# Shaping a nanobody against an MmcQ/YjbR family protein

The target was a DNA-binding protein of the MmcQ/YjbR family from Actinomycetota, possibly a single domain of it.

Target sequence: MATGEDLRKLALSLPEASERETWGSATFRVRDKIFVMMSADGTGASVKATKDEQSALIAEDPETFTYPAYVGQHGWIGVDVERIGTDHLRELVTEAWRMTAPKRVVRAFDAE

Starting nanobody: QVQLVESGGGLVQAGGSLRLSCAASGFNSEFINRAWYRQAPGKEREWVAAIMWKRKTVRYADSVKGRFTISRDNAKNTVYLQMNSLKPEDTAVYYCNVFDFDGDDDFDEYWGQGTQVTVSA

The site combined a loop bearing target W23 with basic strand residues (R20, R29, K33, K48) and a second loop containing Y70, V71 and H74. Both chains are numbered sequentially, without an antibody numbering scheme.

All structures were computed, and every statement about binding is a prediction drawn from the modeled interface. Each variant was made from the best design so far, the incumbent, and compared with it.

## 1. E109D

E109D, in CDR3, was predicted to bind worse than the starting design. The shorter acid kept its salt bridge to target R20, but binder D106 lost its bridge to target K33.

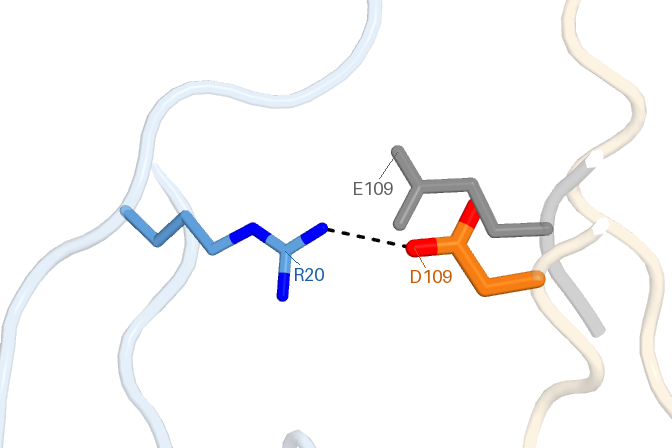
E109D beside target R20, with the old side chain gray, the new one orange and the target blue. Each close-up shows one of several predicted models, with close polar atoms joined by dashes; the description keeps to bonds found in a majority of the models.

## 2. N33W/R34M

The CDR1 pair N33W/R34M scored below the incumbent. The tryptophan extended its packing from target W23 to Y70 and V71, while M34 gave up the arginine's faint touch on W23. CDR3 gained polar contacts, but binder M52 left W23 and binder Y37 left target E21, possibly outweighing those gains.

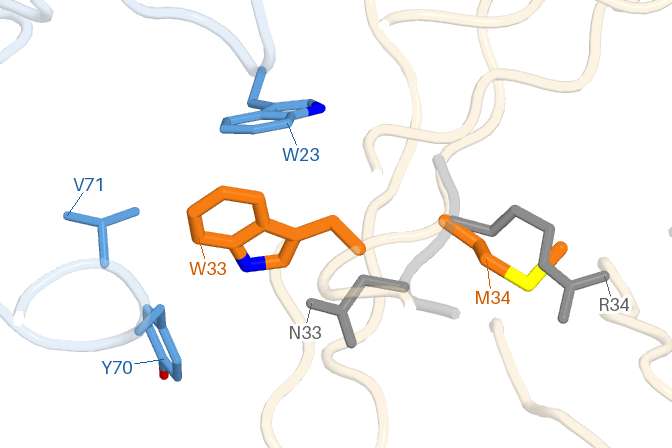
N33W/R34M near target W23, Y70 and V71, with the old binder overlaid on the new pose.

## 3. F31D/F107L

F31D in CDR1 with F107L in CDR3 gave a predicted gain and became the incumbent. Position 31 made no steady contact before or after. F107 had packed against target I34 and M37, whereas leucine only grazed K33, M37 and W76.

Binder D105 gained a hydrogen bond to target H74, and binder D106 and D108 formed salt bridges with target K48 and K33, respectively. Those contacts also arose in variant 2, so they cannot be the whole explanation, and neither mutation can be credited alone.

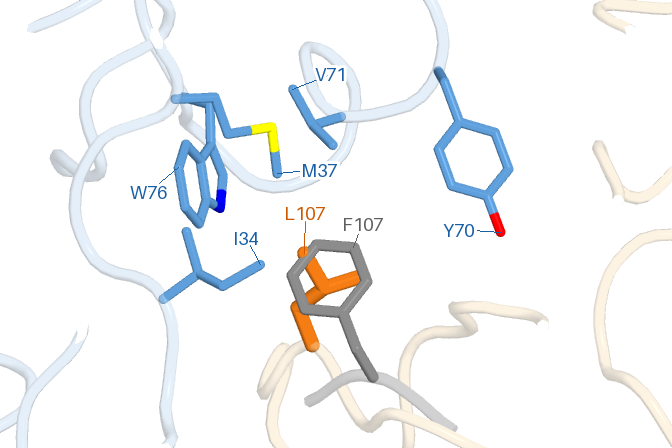
F107L among target I34, M37, Y70, V71 and W76.

## 4. N33W/D108R

Combining N33W with D108R in CDR3 produced a large predicted loss. Position 33 still packed on target W23, but the salt bridge from 108 to target K33 gave way to neighboring positive charges. Repulsion was a plausible cause, though the tryptophan may have contributed.

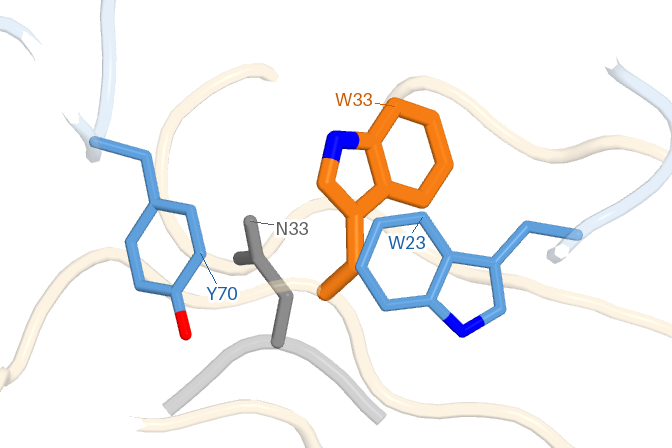
N33W near target W23 and Y70.

## 5. M52Y/F99L

M52Y in CDR2 with F99L in CDR3 scored about level with the incumbent and was not adopted. Tyrosine packed on target W23, as methionine had. Leucine preserved the packing on target W23 and I34 and the backbone hydrogen bond to Y70, but no longer reached T22.

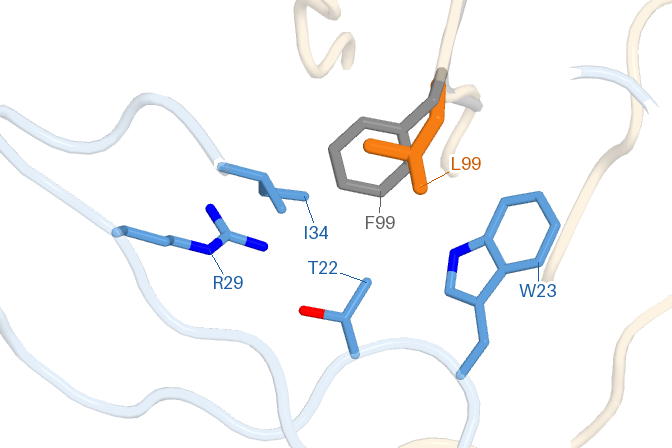
F99L with target T22, W23, R29 and I34.

## 6. A50L

With A50L in CDR2, the nanobody was expected to be a weaker binder. Both residues touched target W23, but leucine cost binder M52 its contact with that ring, suggesting crowding.

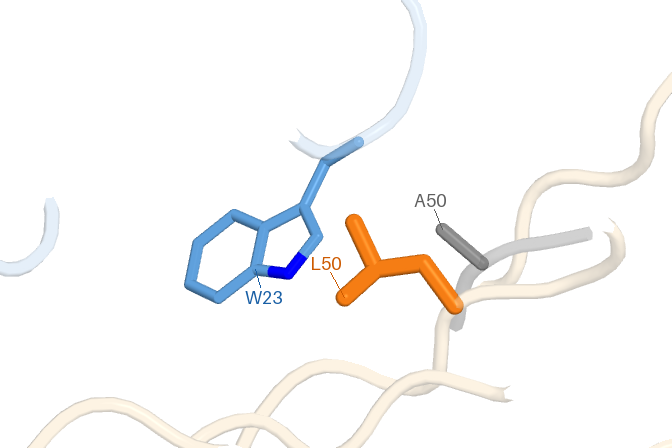
A50L beside target W23.

## 7. M52Y

M52Y alone was predicted to bind better and joined F31D/F107L in the incumbent. Its partner remained target W23, and an aromatic ring may fit the indole better than a flexible methionine. By comparison, F99L had probably canceled this benefit in variant 5.

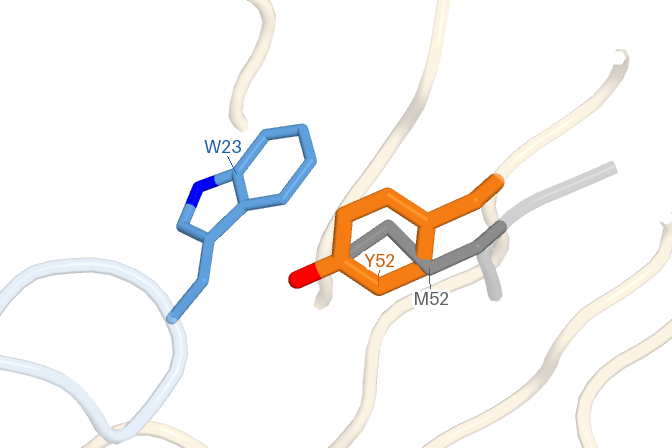
M52Y beside target W23.

## 8. N33W/R34M

On the new incumbent, N33W/R34M again brought a predicted loss. W33 added packing on target Y70, M34 made no steady contact, and binder D31 gained hydrogen bonds to target Q73 and H74. However, binder Y52 switched from target W23 to Y70, and the hydrogen bonds from binder N97 to W23 and from the F99 backbone to Y70 disappeared.

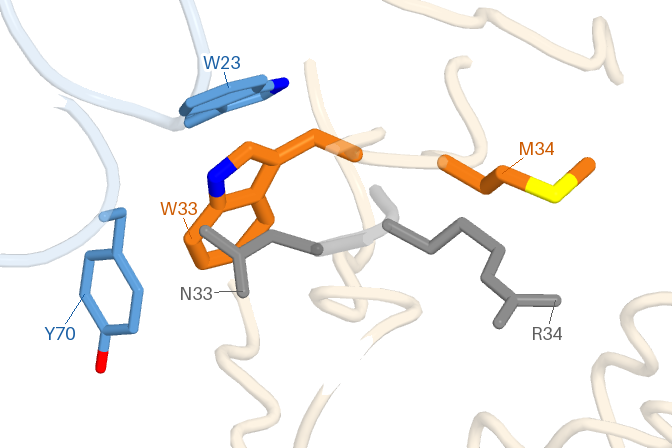
N33W/R34M with target W23 and Y70.

## 9. R34K/N97R

R34K in CDR1 with N97R in CDR3 scored far below the incumbent. The complex could not be modeled with confidence, so its contacts are unknown. N97 had hydrogen-bonded to target W23, which R34 merely brushed. A long, charged arginine at 97 may not fit there, but its effect was not isolated.

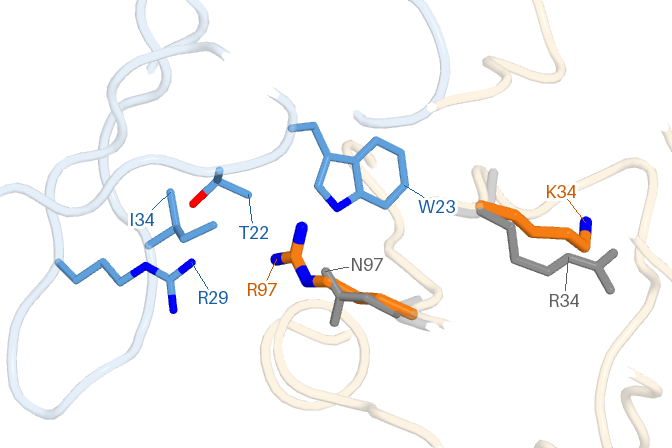
R34K/N97R overlaid on the incumbent's pose, near target T22, W23, R29 and I34.

## 10. N33W

By itself, N33W was predicted to bind worse. The tryptophan reached target Y70 as well as W23, but binder A35 and Y52 lost W23, and the F99 backbone lost its bond to Y70. The added bulk appeared to disturb more useful contacts than it supplied.

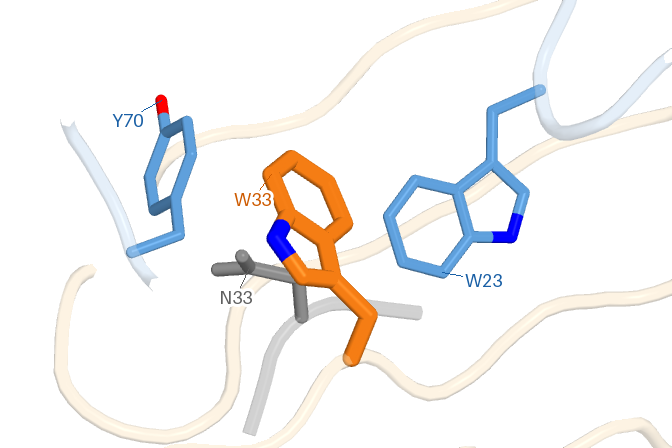
N33W beside target W23 and Y70.

## 11. D108R/E109D

The CDR3 pair D108R/E109D was expected to be a weaker binder. R108 gave up the salt bridge to target K33 and only skimmed D32, while D109 retained the glutamate's bridges to target R20 and R29. Binder D106 took over the pairing with K33, perhaps softening the loss.

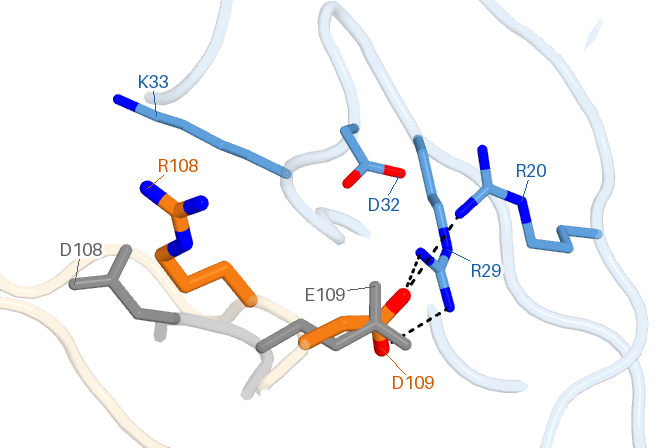
D108R/E109D with target R20, R29, D32 and K33.

## 12. D106H/D108R

A large predicted loss followed D106H/D108R, both in CDR3. The salt bridges to target K48 and K33 vanished, and both new side chains packed against K33. The arginine thus met a like charge with neither acid left to compensate.

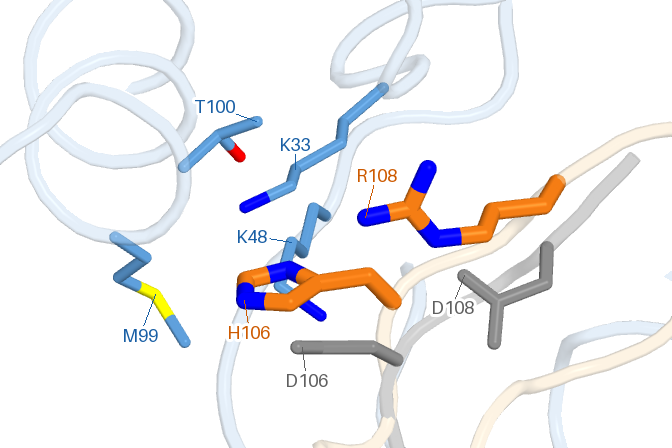
D106H/D108R with target K33, K48, M99 and T100.

## 13. E109D

Tried alone on this incumbent, E109D scored far below it. Aspartate still bridged target R20 and R29, but target K33 exchanged binder D108 for D106. The shorter side chain may have pulled the loop out of position. The contacts do not explain why the loss exceeded that of variant 11.

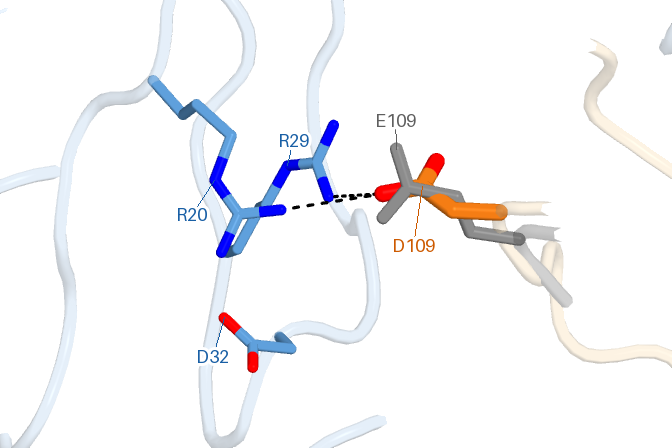
E109D with target R20, R29 and D32.

## 14. D106H

D106H left predicted binding essentially unchanged and was not kept. Histidine replaced the salt bridge to target K48 with packing on K48 and T100, plus hydrogen bonds to T100 and the target's M99 backbone. This tolerance pointed to D108R as the main liability in variant 12.

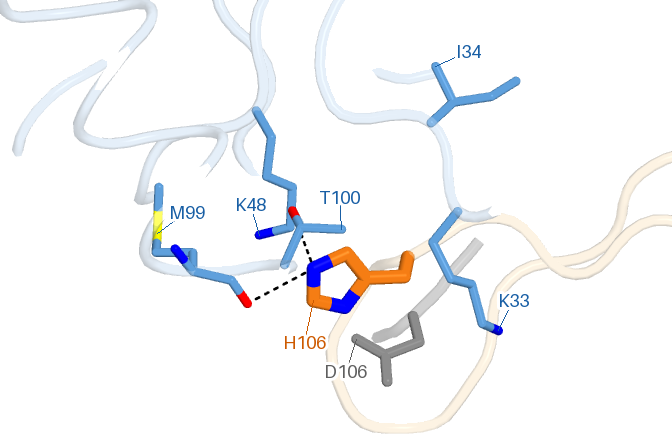
D106H among target K33, I34, K48, M99 and T100.

## 15. N33Q/D108E

N33Q/D108E, lengthening one side chain in CDR1 and one in CDR3, was predicted to bind worse. Glutamine kept target W23 and added Y70, while glutamate preserved the bridge to target K33. The contacts revealed neither the cause nor the mutation responsible.

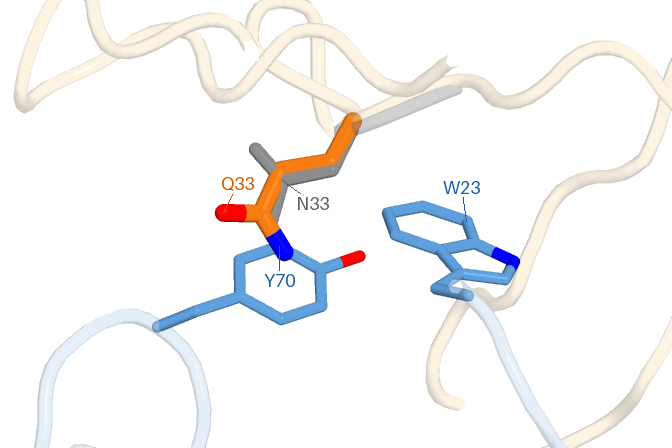
N33Q near target W23 and Y70.

## 16. I32L

I32L, in CDR1, scored below the incumbent. Both isomers made only marginal contact with target Y70, leaving the result unexplained, although isoleucine's branching might help shape the loop.

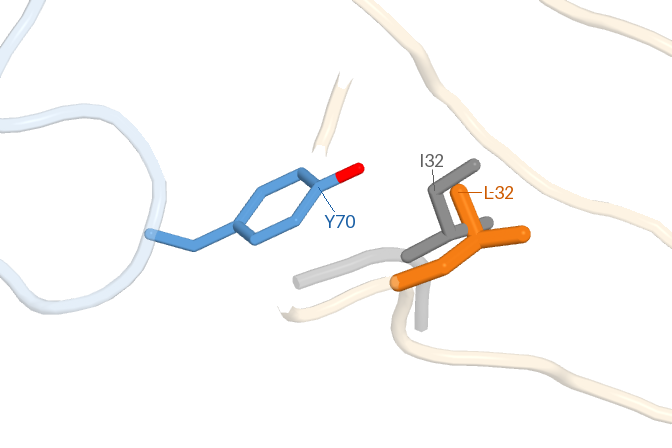
I32L near target Y70.

## 17. F99N

F99N, in CDR3, was expected to be a much weaker binder. The small polar residue kept target W23 but lost T22, I34 and the backbone bond to Y70. The pose shifted, and binder F101 and D105 left target H74. A sizable hydrophobic group at 99 seemed to hold the interface in register.

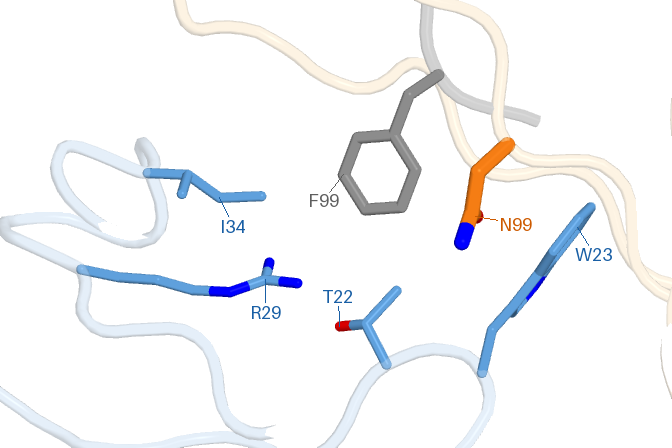
F99N with target T22, W23, R29 and I34.

## 18. F101V

The CDR3 mutation F101V caused a large predicted loss. Phenylalanine had spanned target V71, H74 and W76, whereas valine reached only H74. New packing by binder L107 on target M37 and W76 apparently could not replace the ring.

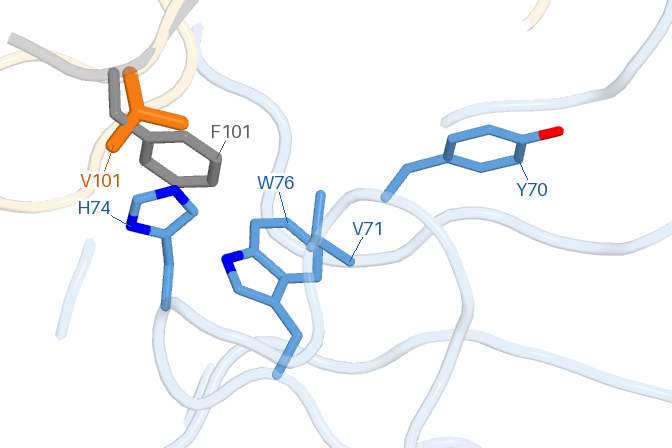
F101V with target Y70, V71, H74 and W76.

## 19. A50F

A50F, in CDR2, was predicted to bind much worse. Phenylalanine packed on target W23, but binder Y52 lost that contact. As with leucine, the larger residue seemed to crowd out its neighbor.

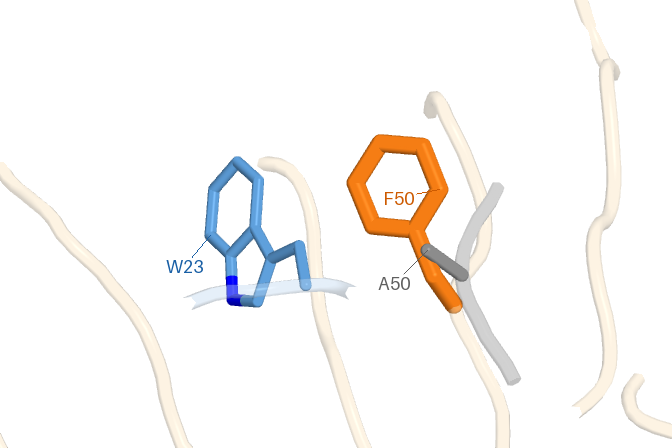
A50F beside target W23.

## The final design

The best design was variant 7, carrying F31D/M52Y/F107L. It was predicted to bind better than the start, with moderate confidence in its modeled interface.

Final sequence: QVQLVESGGGLVQAGGSLRLSCAASGFNSEDINRAWYRQAPGKEREWVAAIYWKRKTVRYADSVKGRFTISRDNAKNTVYLQMNSLKPEDTAVYYCNVFDFDGDDDLDEYWGQGTQVTVSA

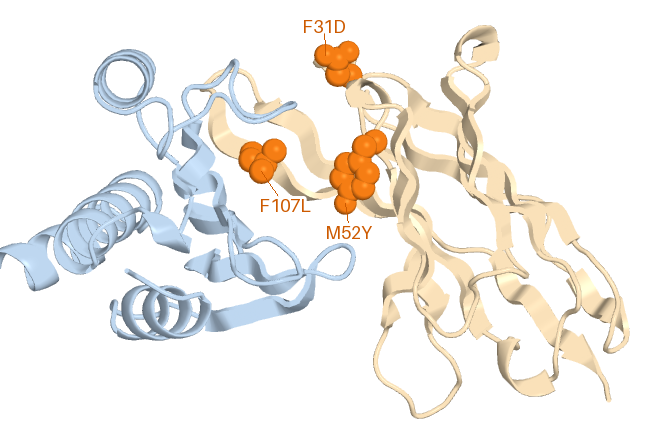
The final complex, with the target pale blue, the binder pale orange and the mutated side chains as orange spheres.

## What this target wants

The predictions favored a close-fitting pocket around target W23. Binder framework residues Y37 and W47 lined it along with N33, A35, A50, Y52 and F99, while N97 hydrogen-bonded to W23 and Y37 and R59 to its backbone. Position 52 benefited from tyrosine, but 50 did best as alanine and 33 as asparagine.

In CDR3, the models preferred phenylalanine at 99, against target T22, W23 and I34, and at 101, against target V71, H74 and W76. The target's basic patch favored acids of particular lengths: glutamate at 109 for R20 and R29, and probably aspartate at 108 for K33. Position 106 accepted histidine as well as aspartate.

The changes to avoid, by these predictions, were added bulk at 33 or 50, small residues at 99 or 101, a shorter acid at 109, leucine at 32, and probably arginine at 97 or 108. A new contact was a poor bargain when it displaced the existing packing on target W23.